The target is a bacterial DUF5678 domain-containing protein.

Target sequence: MVPQQKRKHSDFNWLNKNMHKLQNSYAGKVIAVVNKTVSAGKTALEAYNKSKKLFPFQEPLMSAVPSKDCLLL

Starting nanobody sequence: QVQLVETGGGLVQTGGSLRLSCKASGRTSDIASMGWFRQAPGKERDFVAKILFIGDSTTYADSVKGRFTISRDNASNMVYLLMNNLKPEDTAVYYCAASDHVSLDGNYAGLYDYWGQGTQVTVSS

This is the structural model for those sequences.
Amino acid sequence: MVPQQKRKHSDFNWLNKNMHKLQNSYAGKVIAVVNKTVSAGKTALEAYNKSKKLFPFQEPLMSAVPSKDCLLL
Amino acid sequence: QVQLVETGGGLVQTGGSLRLSCKASGRTSDIASMGWFRQAPGKERDFVAKILFIGDSTTYADSVKGRFTISRDNASNMVYLLMNNLKPEDTAVYYCAASDHVSLDGNYAGLYDYWGQGTQVTVSS
């Protein structure tokens, strides 16, 4: 694996283990993850741009966080 | 557009205690973590403690574990650093910092978007 793909694989595993913790803070938002560091926004573009301000040369792992209202339907 | 103001610094004897406070104001809704750094004369800023707003998870530098406690009051936008059993080597300017990001592994200054002006803590022998 090239270095950025190895980092993304590690971030994917980290996100899977920790998504339940993110639910309360980020429900209904989009997150960008780089080096186990989360940037959040109302849109994917917003989250991506926040991530790029901190890590301009790394591509974030993008994920939506389900709204708690949707889970109650 | 976030302003951070530290208070609570001062002169204290070895073994004493202080509580630092940091008030965040402005556009605070995106703040995801806050922390404290300190800088002694002629040195770089060193990490002291951070609190992630997810679950109020806290992290401390090894040199302050068991002596310092970071906490927050979400209702007042306040973050605190309770410093017990102070030592002369704790003498520094203490800076409050805030970030729009949550970092599990990162404790360095570059992760923080907003900074206070600092408050002096002096621990006498």

All structures and binding effects described here are computed predictions, not laboratory measurements.

Q: What happens when the binder's Ile54 goes to His and Gly110 to Met?

A: Predicted binding is greatly reduced. In the starting design, Ile54 in CDR2 rests against target Ser25, and Gly110 in CDR3 grazes target Leu54. The variant cannot be placed reliably on the target, so crowding by the larger side chains is only a guess. The starting design remains the incumbent, meaning the best so far.

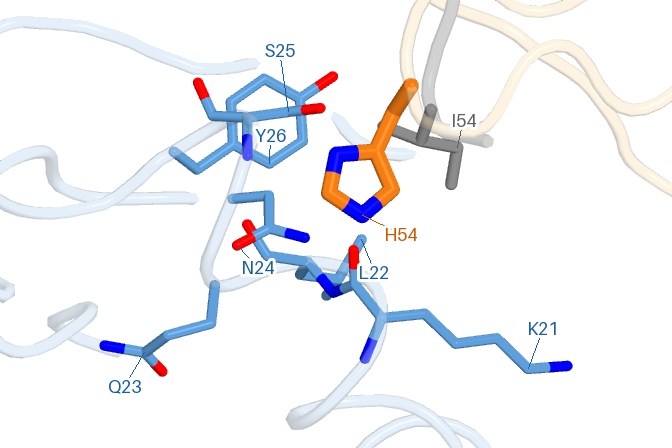
Ile54 to His, overlaid on the earlier pose near target Leu22, Ser25 and Tyr26, with the old side chain gray, the new one orange and target residues blue. Only one of the repeated predictions is pictured each time, with dashes for its possible hydrogen bonds; the text counts only contacts that most of the models share.

Q: How does the binder fare with Asp100 to Glu and Leu104 to Phe, both in CDR3?

A: It is predicted to bind better. Glu100 keeps the faint contact with target Val38 and also brushes target Lys50. Phe104, like leucine, lies against Trp14 on a target helix, where an aromatic ring may suit the flat indole better. Either replacement could be responsible, and both are carried forward.

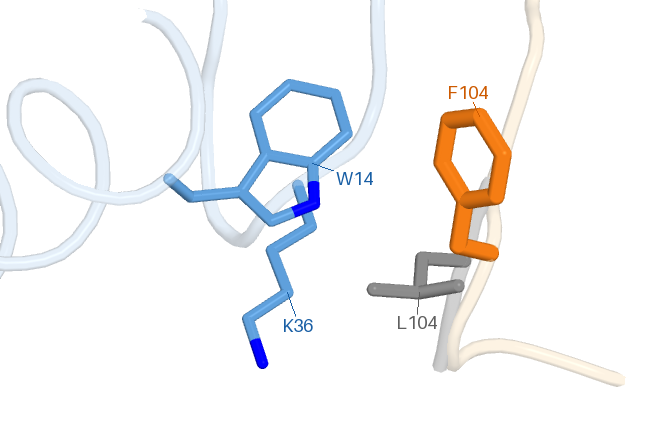
Leu104 to Phe, with target Trp14 and Lys36.

Q: What follows from changing binder Phe53 to Trp and Phe104 to Leu?

A: The pair is predicted to weaken binding. Phe53 in CDR2 skims target Ser25, whereas tryptophan finds no lasting partner. Leu104 meets target Trp14 and Asn18, but binder Asp105 loses its salt bridge to target Lys36. Losing that charge pair or the ring at 104 may explain the decline.

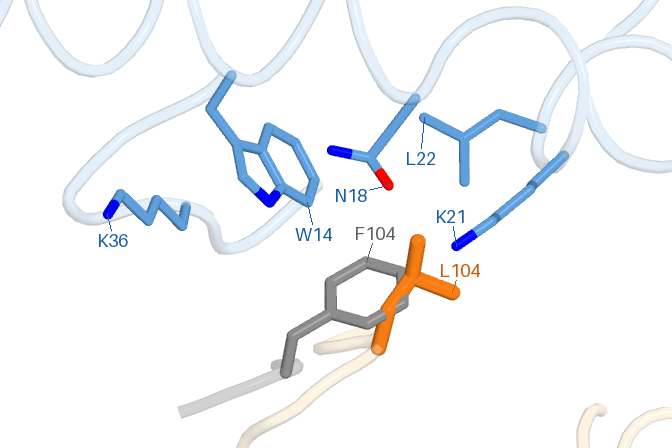
Phe104 to Leu, with target Trp14, Asn18 and Lys36.

Q: This round takes binder Asp56 to Ser and His101 to Ile. What is the result?

A: The variant is far inferior by the score, with no dependable pose. Asp56 in CDR2 has no stable contact to lose, but His101 in CDR3 hydrogen-bonds to target Ser39 and leans on target Lys50 and Leu54. An isoleucine side chain cannot form that bond, making it the likelier cause.

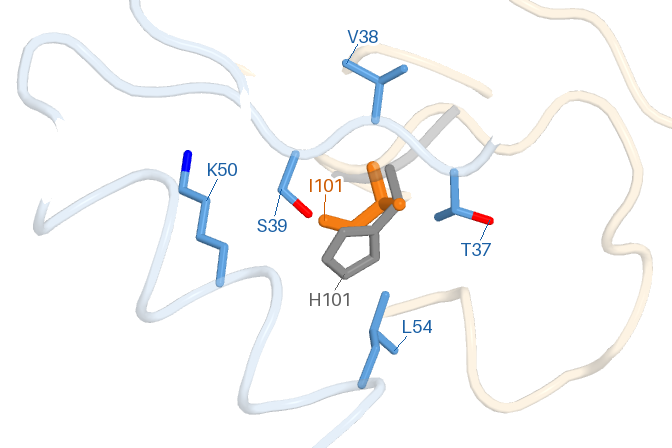
His101 to Ile, with target Ser39, Lys50 and Leu54.

Q: What about Asp30 to Glu in the binder's CDR1, with Tyr108 to Phe in CDR3?

A: Predicted binding is essentially unchanged, and the incumbent stays. Either acid at 30 forms a salt bridge with target Lys50 while sitting near the like charge of target Glu46, so the extra length seems to leave that balance intact. Position 108 gives up only a marginal contact with target Phe55.

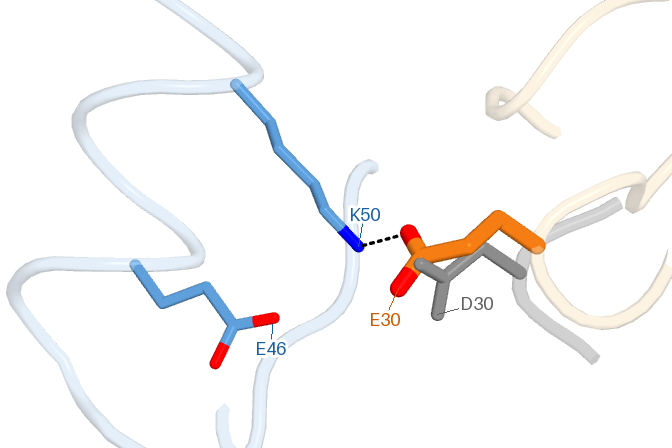
Asp30 to Glu, with target Glu46 and Lys50.

Q: How do Ser103 to Thr and Asp105 to Tyr, in CDR3, affect the binder?

A: It is predicted to bind more weakly. Ser103 sits against target Thr37 and hydrogen-bonds to it, while threonine hardly reaches it. Tyr105 lies along target Lys36 but has no charge for the salt bridge. Binder Asp30 also parts from target Lys50 and Glu46. New packing by binder His101, Val102 and Phe104, on target Thr37, Tyr26 and Val38 respectively, apparently fails to repay the lost polar bonds.

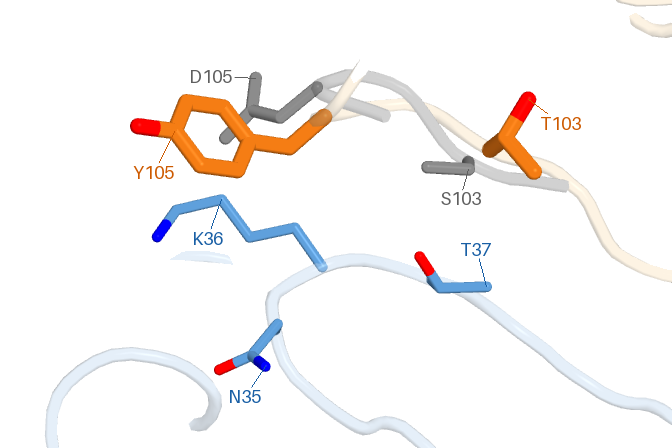
Asp105 to Tyr and Ser103 to Thr, with target Lys36 and Thr37.

Q: Suppose binder Glu100 goes to Thr and Phe104 to Val. What then?

A: Predicted binding falls sharply, and no trustworthy pose emerges. Glu100 only brushes target Val38 and Lys50, whereas Phe104 presses on target Trp14. Short, branched valine may cover that ring poorly, though the lost charge at 100 could also matter.

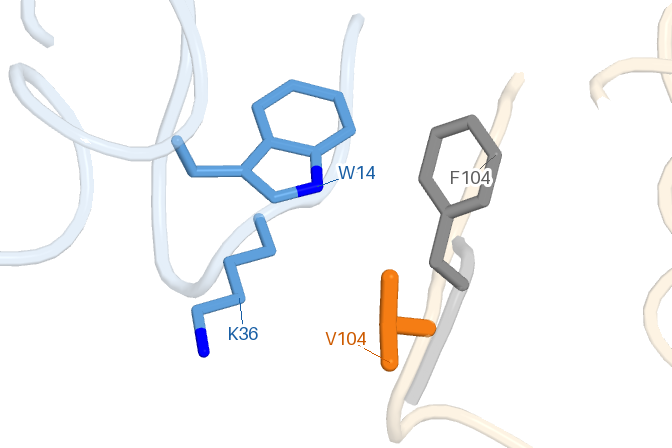
Phe104 to Val, with target Trp14 and Lys36.

Q: What comes of Gly110 to Tyr and Leu111 to Phe in the binder's CDR3?

A: The variant is about level with the incumbent by the score and is not kept. Tyr110 makes fuller contact with target Leu54 than glycine does, and Phe111 retains target Leu54 while adding Phe55. However, the salt bridge from binder Asp105 to target Lys36 disappears, perhaps cancelling the added nonpolar contact.

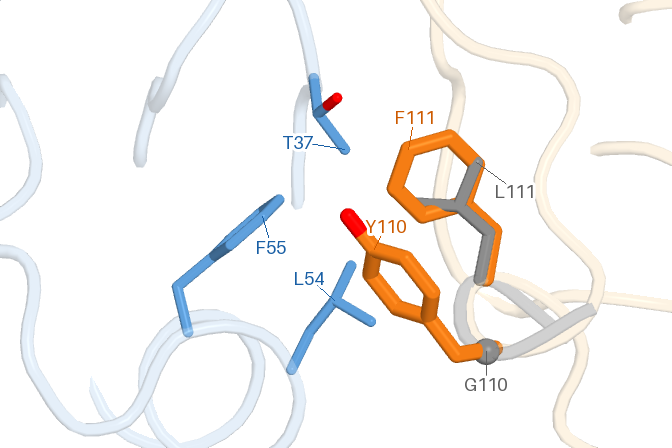
Leu111 to Phe and Gly110 to Tyr, with target Leu54 and Phe55.

Q: How does the binder respond to Ile54 to Leu together with Phe104 to Leu?

A: It is predicted to bind worse. The incumbent's Ile54 grazes target Lys21, Leu22 and Ser25, and leucine settles on Ser25. Leu104 again meets target Trp14 and Asn18, while binder Ser103 loses target Thr37 and binder Asp105 loses its bridge to target Lys36. Both returns to Leu104 break that bridge, suggesting that phenylalanine helps position the loop, although neither is tested alone.

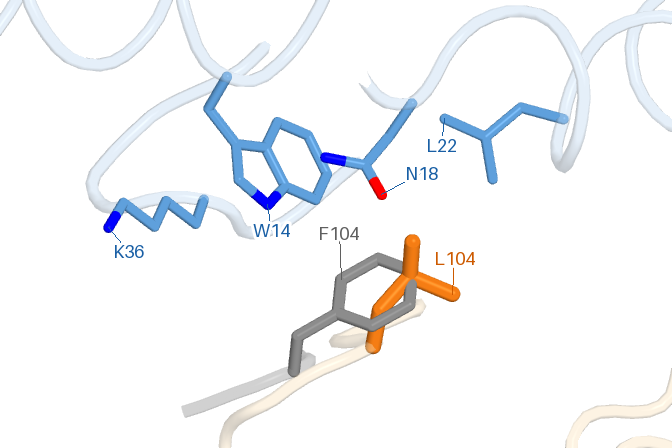
Phe104 to Leu, with target Trp14, Asn18, Leu22 and Lys36.

Q: What is the effect of binder Ala32 to Ile and Val102 to Trp?

A: These replacements are predicted to weaken binding greatly. In the incumbent, Ala32 in CDR1 lightly contacts target Tyr26, and Val102 in CDR3 forms a backbone hydrogen bond with Val38 on a target strand. Bulky tryptophan might hold the backbones apart, but the variant's placement is too uncertain to tell.

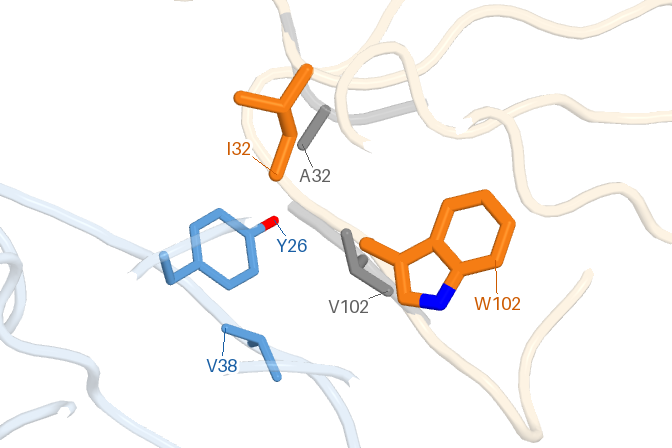
Val102 to Trp and Ala32 to Ile, with target Tyr26 and Val38.

Q: This round changes binder Glu100 to Lys and His101 to Tyr. How does it compare?

A: It is inferior by the score. Lys100 brings a positive charge near target Lys53, where repulsion is plausible. Tyr101 still lies against target Lys50 and Leu54, but hydrogen-bonds to the backbone of target Lys50 and merely rests on Ser39. Either the charge reversal or the exchanged bond could be costly.

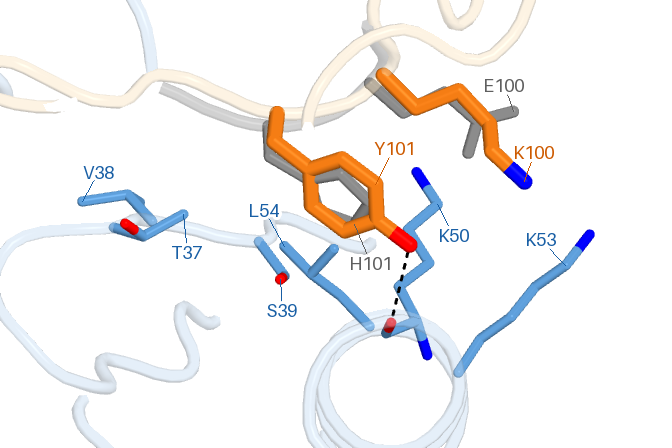
His101 to Tyr and Glu100 to Lys, with target Ser39, Lys50, Lys53 and Leu54.

Q: What happens with binder Ile54 to Val and Gly110 to Ala?

A: Predicted binding is improved. Where isoleucine only skims target Lys21, Leu22 and Ser25, Val54 nestles against target Leu22 and Tyr26, so the smaller side chain may fit this hydrophobic patch of helix better. Ala110, like glycine, just grazes target Leu54. The contacts point to valine without proving its role, and both replacements enter the incumbent.

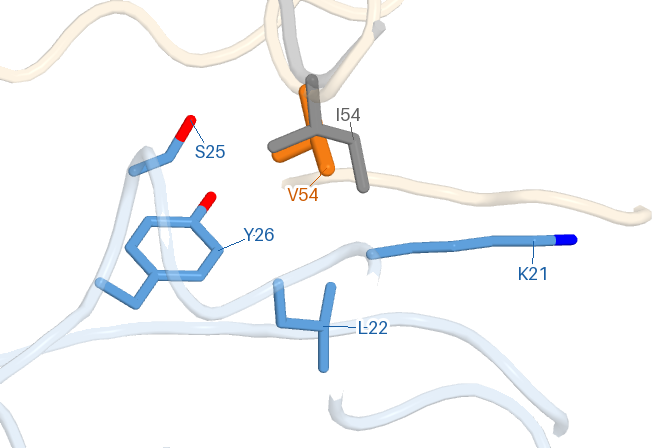
Ile54 to Val, with target Lys21, Leu22, Ser25 and Tyr26.

Q: Where do Glu100 to Tyr and Phe104 to Glu leave the binder?

A: It is predicted to bind far more weakly. In the current incumbent, Phe104 contacts target Trp14 and Leu22 and shares a backbone hydrogen bond with target Lys36. Glutamate trades all this for a hydrogen bond to Trp14, placing a charge on a patch that probably prefers nonpolar cover. Tyr100 only brushes target Val38. Added contacts from binder Val54 to target Lys21 and binder His101 to target Thr37 do not compensate.

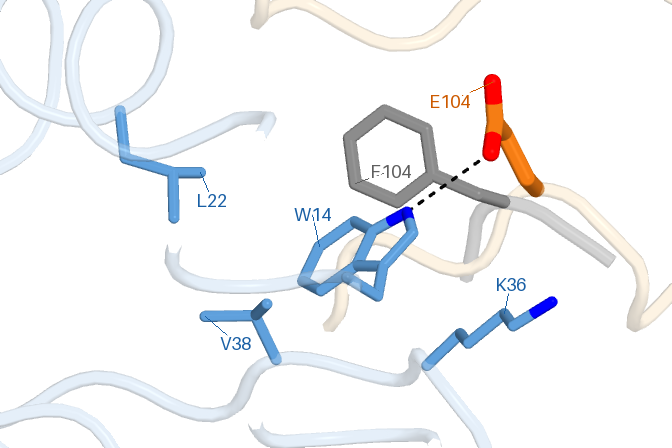
Phe104 to Glu, with target Trp14, Leu22 and Lys36.

Q: What if binder Val54 goes to Ile and His101 to Phe?

A: Predicted binding is much reduced. Ile54 keeps target Tyr26 but shifts from Leu22 to Ser25. Phe101 lies against target Thr37, Ser39, Lys50 and Leu54, yet cannot hydrogen-bond to Ser39. The decline comes despite a new salt bridge between binder Glu100 and target Lys50, which suggests that histidine's polar bond, valine's fit or both are important.

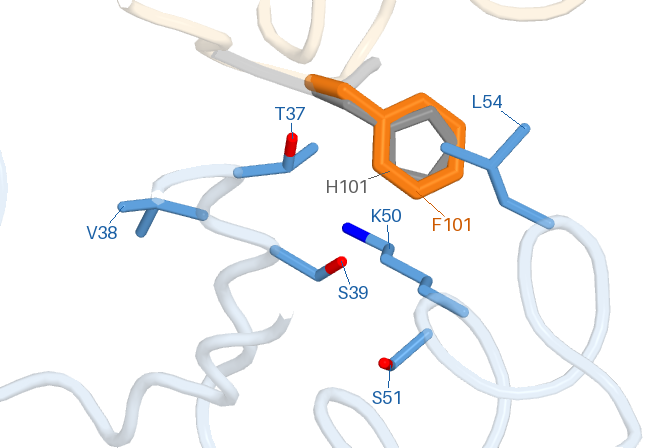
His101 to Phe, with target Thr37, Ser39, Lys50 and Leu54.

Q: How does the binder do with Phe53 to Asn and Ser103 to Tyr?

A: It is predicted to bind far worse, with no reliable arrangement on the target. Phe53 has only a glancing contact with target Ser25, while Ser103 hydrogen-bonds to target Thr37. Taken with the earlier threonine variant, this suggests little room at 103, though both rounds include another replacement.

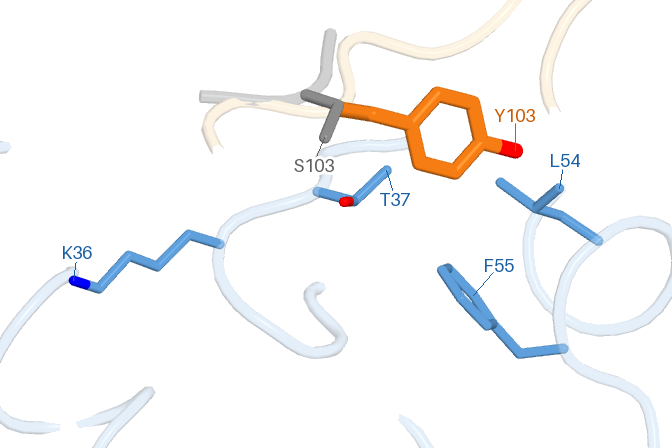
Ser103 to Tyr, overlaid on the earlier pose near target Lys36, Thr37, Leu54 and Phe55.

Q: What do binder Phe104 to Pro and Leu111 to Val bring?

A: The result is far inferior by the score. Pro104 keeps target Trp14 but loses Leu22 and the backbone bond to target Lys36, possibly because proline restricts the loop and lacks an amide hydrogen. The shorter Val111 scarcely reaches target Leu54. Binder Val54 and His101 again pick up target Lys21 and Thr37, without rescuing the design.

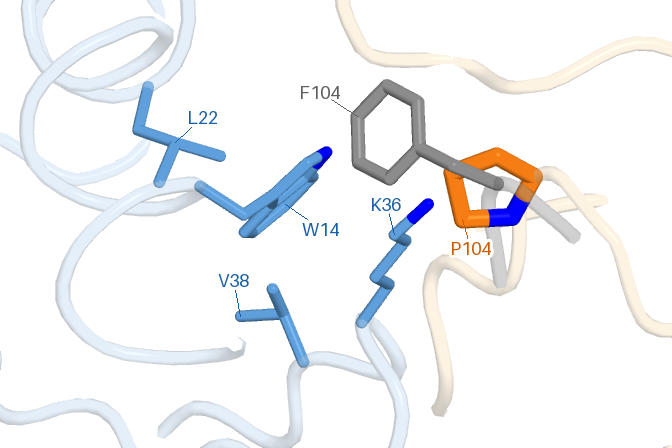
Phe104 to Pro, with target Trp14, Leu22 and Lys36.

Q: What results from binder Val54 to Ile and Glu100 to Asp?

A: Restoring these starting residues is predicted to weaken binding. Ile54 again exchanges target Leu22 for Ser25, probably a poorer partner for a hydrocarbon side chain. The shorter Asp100 loses the light contacts with target Val38 and Lys50. Their effects cannot be separated, and the incumbent stands.

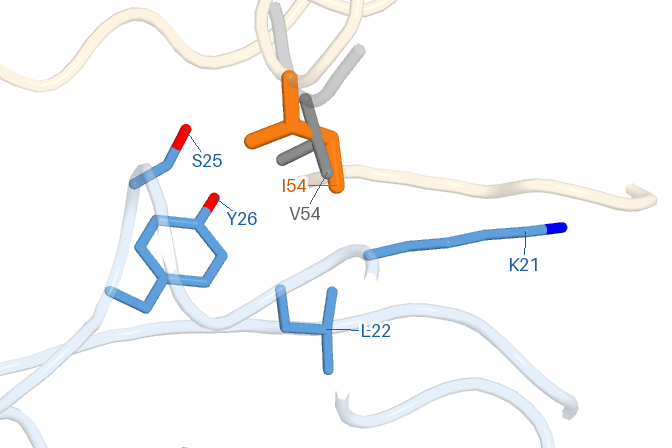
Val54 to Ile, with target Leu22, Ser25 and Tyr26.

The best design overall carries Ile54 to Val, Asp100 to Glu, Leu104 to Phe and Gly110 to Ala. It is predicted to bind far more tightly than the starting nanobody, with moderate confidence in the modelled interface.

Final sequence: QVQLVETGGGLVQTGGSLRLSCKASGRTSDIASMGWFRQAPGKERDFVAKILFVGDSTTYADSVKGRFTISRDNASNMVYLLMNNLKPEDTAVYYCAASEHVSFDGNYAALYDYWGQGTQVTVSS

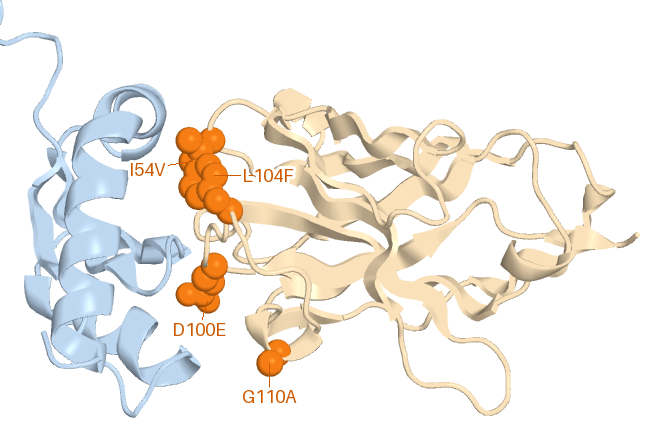
The final complex, with the target pale blue, the binder pale orange and side chains that differ from the start as orange spheres.

Against this target, the predictions favor a CDR3 held along target residues 36 to 39 by polar bonds. Binder His101 bonds to target Ser39, the small Ser103 to target Thr37, and the acidic Asp105 to target Lys36, while the backbones of binder Val102 and Phe104 pair with target Val38 and Lys36. Around these, they favor well-sized nonpolar side chains: phenylalanine at 104 for target Trp14 and Leu22, valine at 54 for target Leu22 and Tyr26, and leucine or phenylalanine at 111 for target Leu54. Near target Lys50, either acid serves at binder position 30, and glutamate appears preferable at 100.

Because the replacements come in pairs, these preferences are inferences. The predictions argue against giving up histidine at 101 or the aromatic ring at 104, enlarging 102 or 103, placing a positive charge at 100, and trading the loop's hydrogen bonds or salt bridge for extra packing.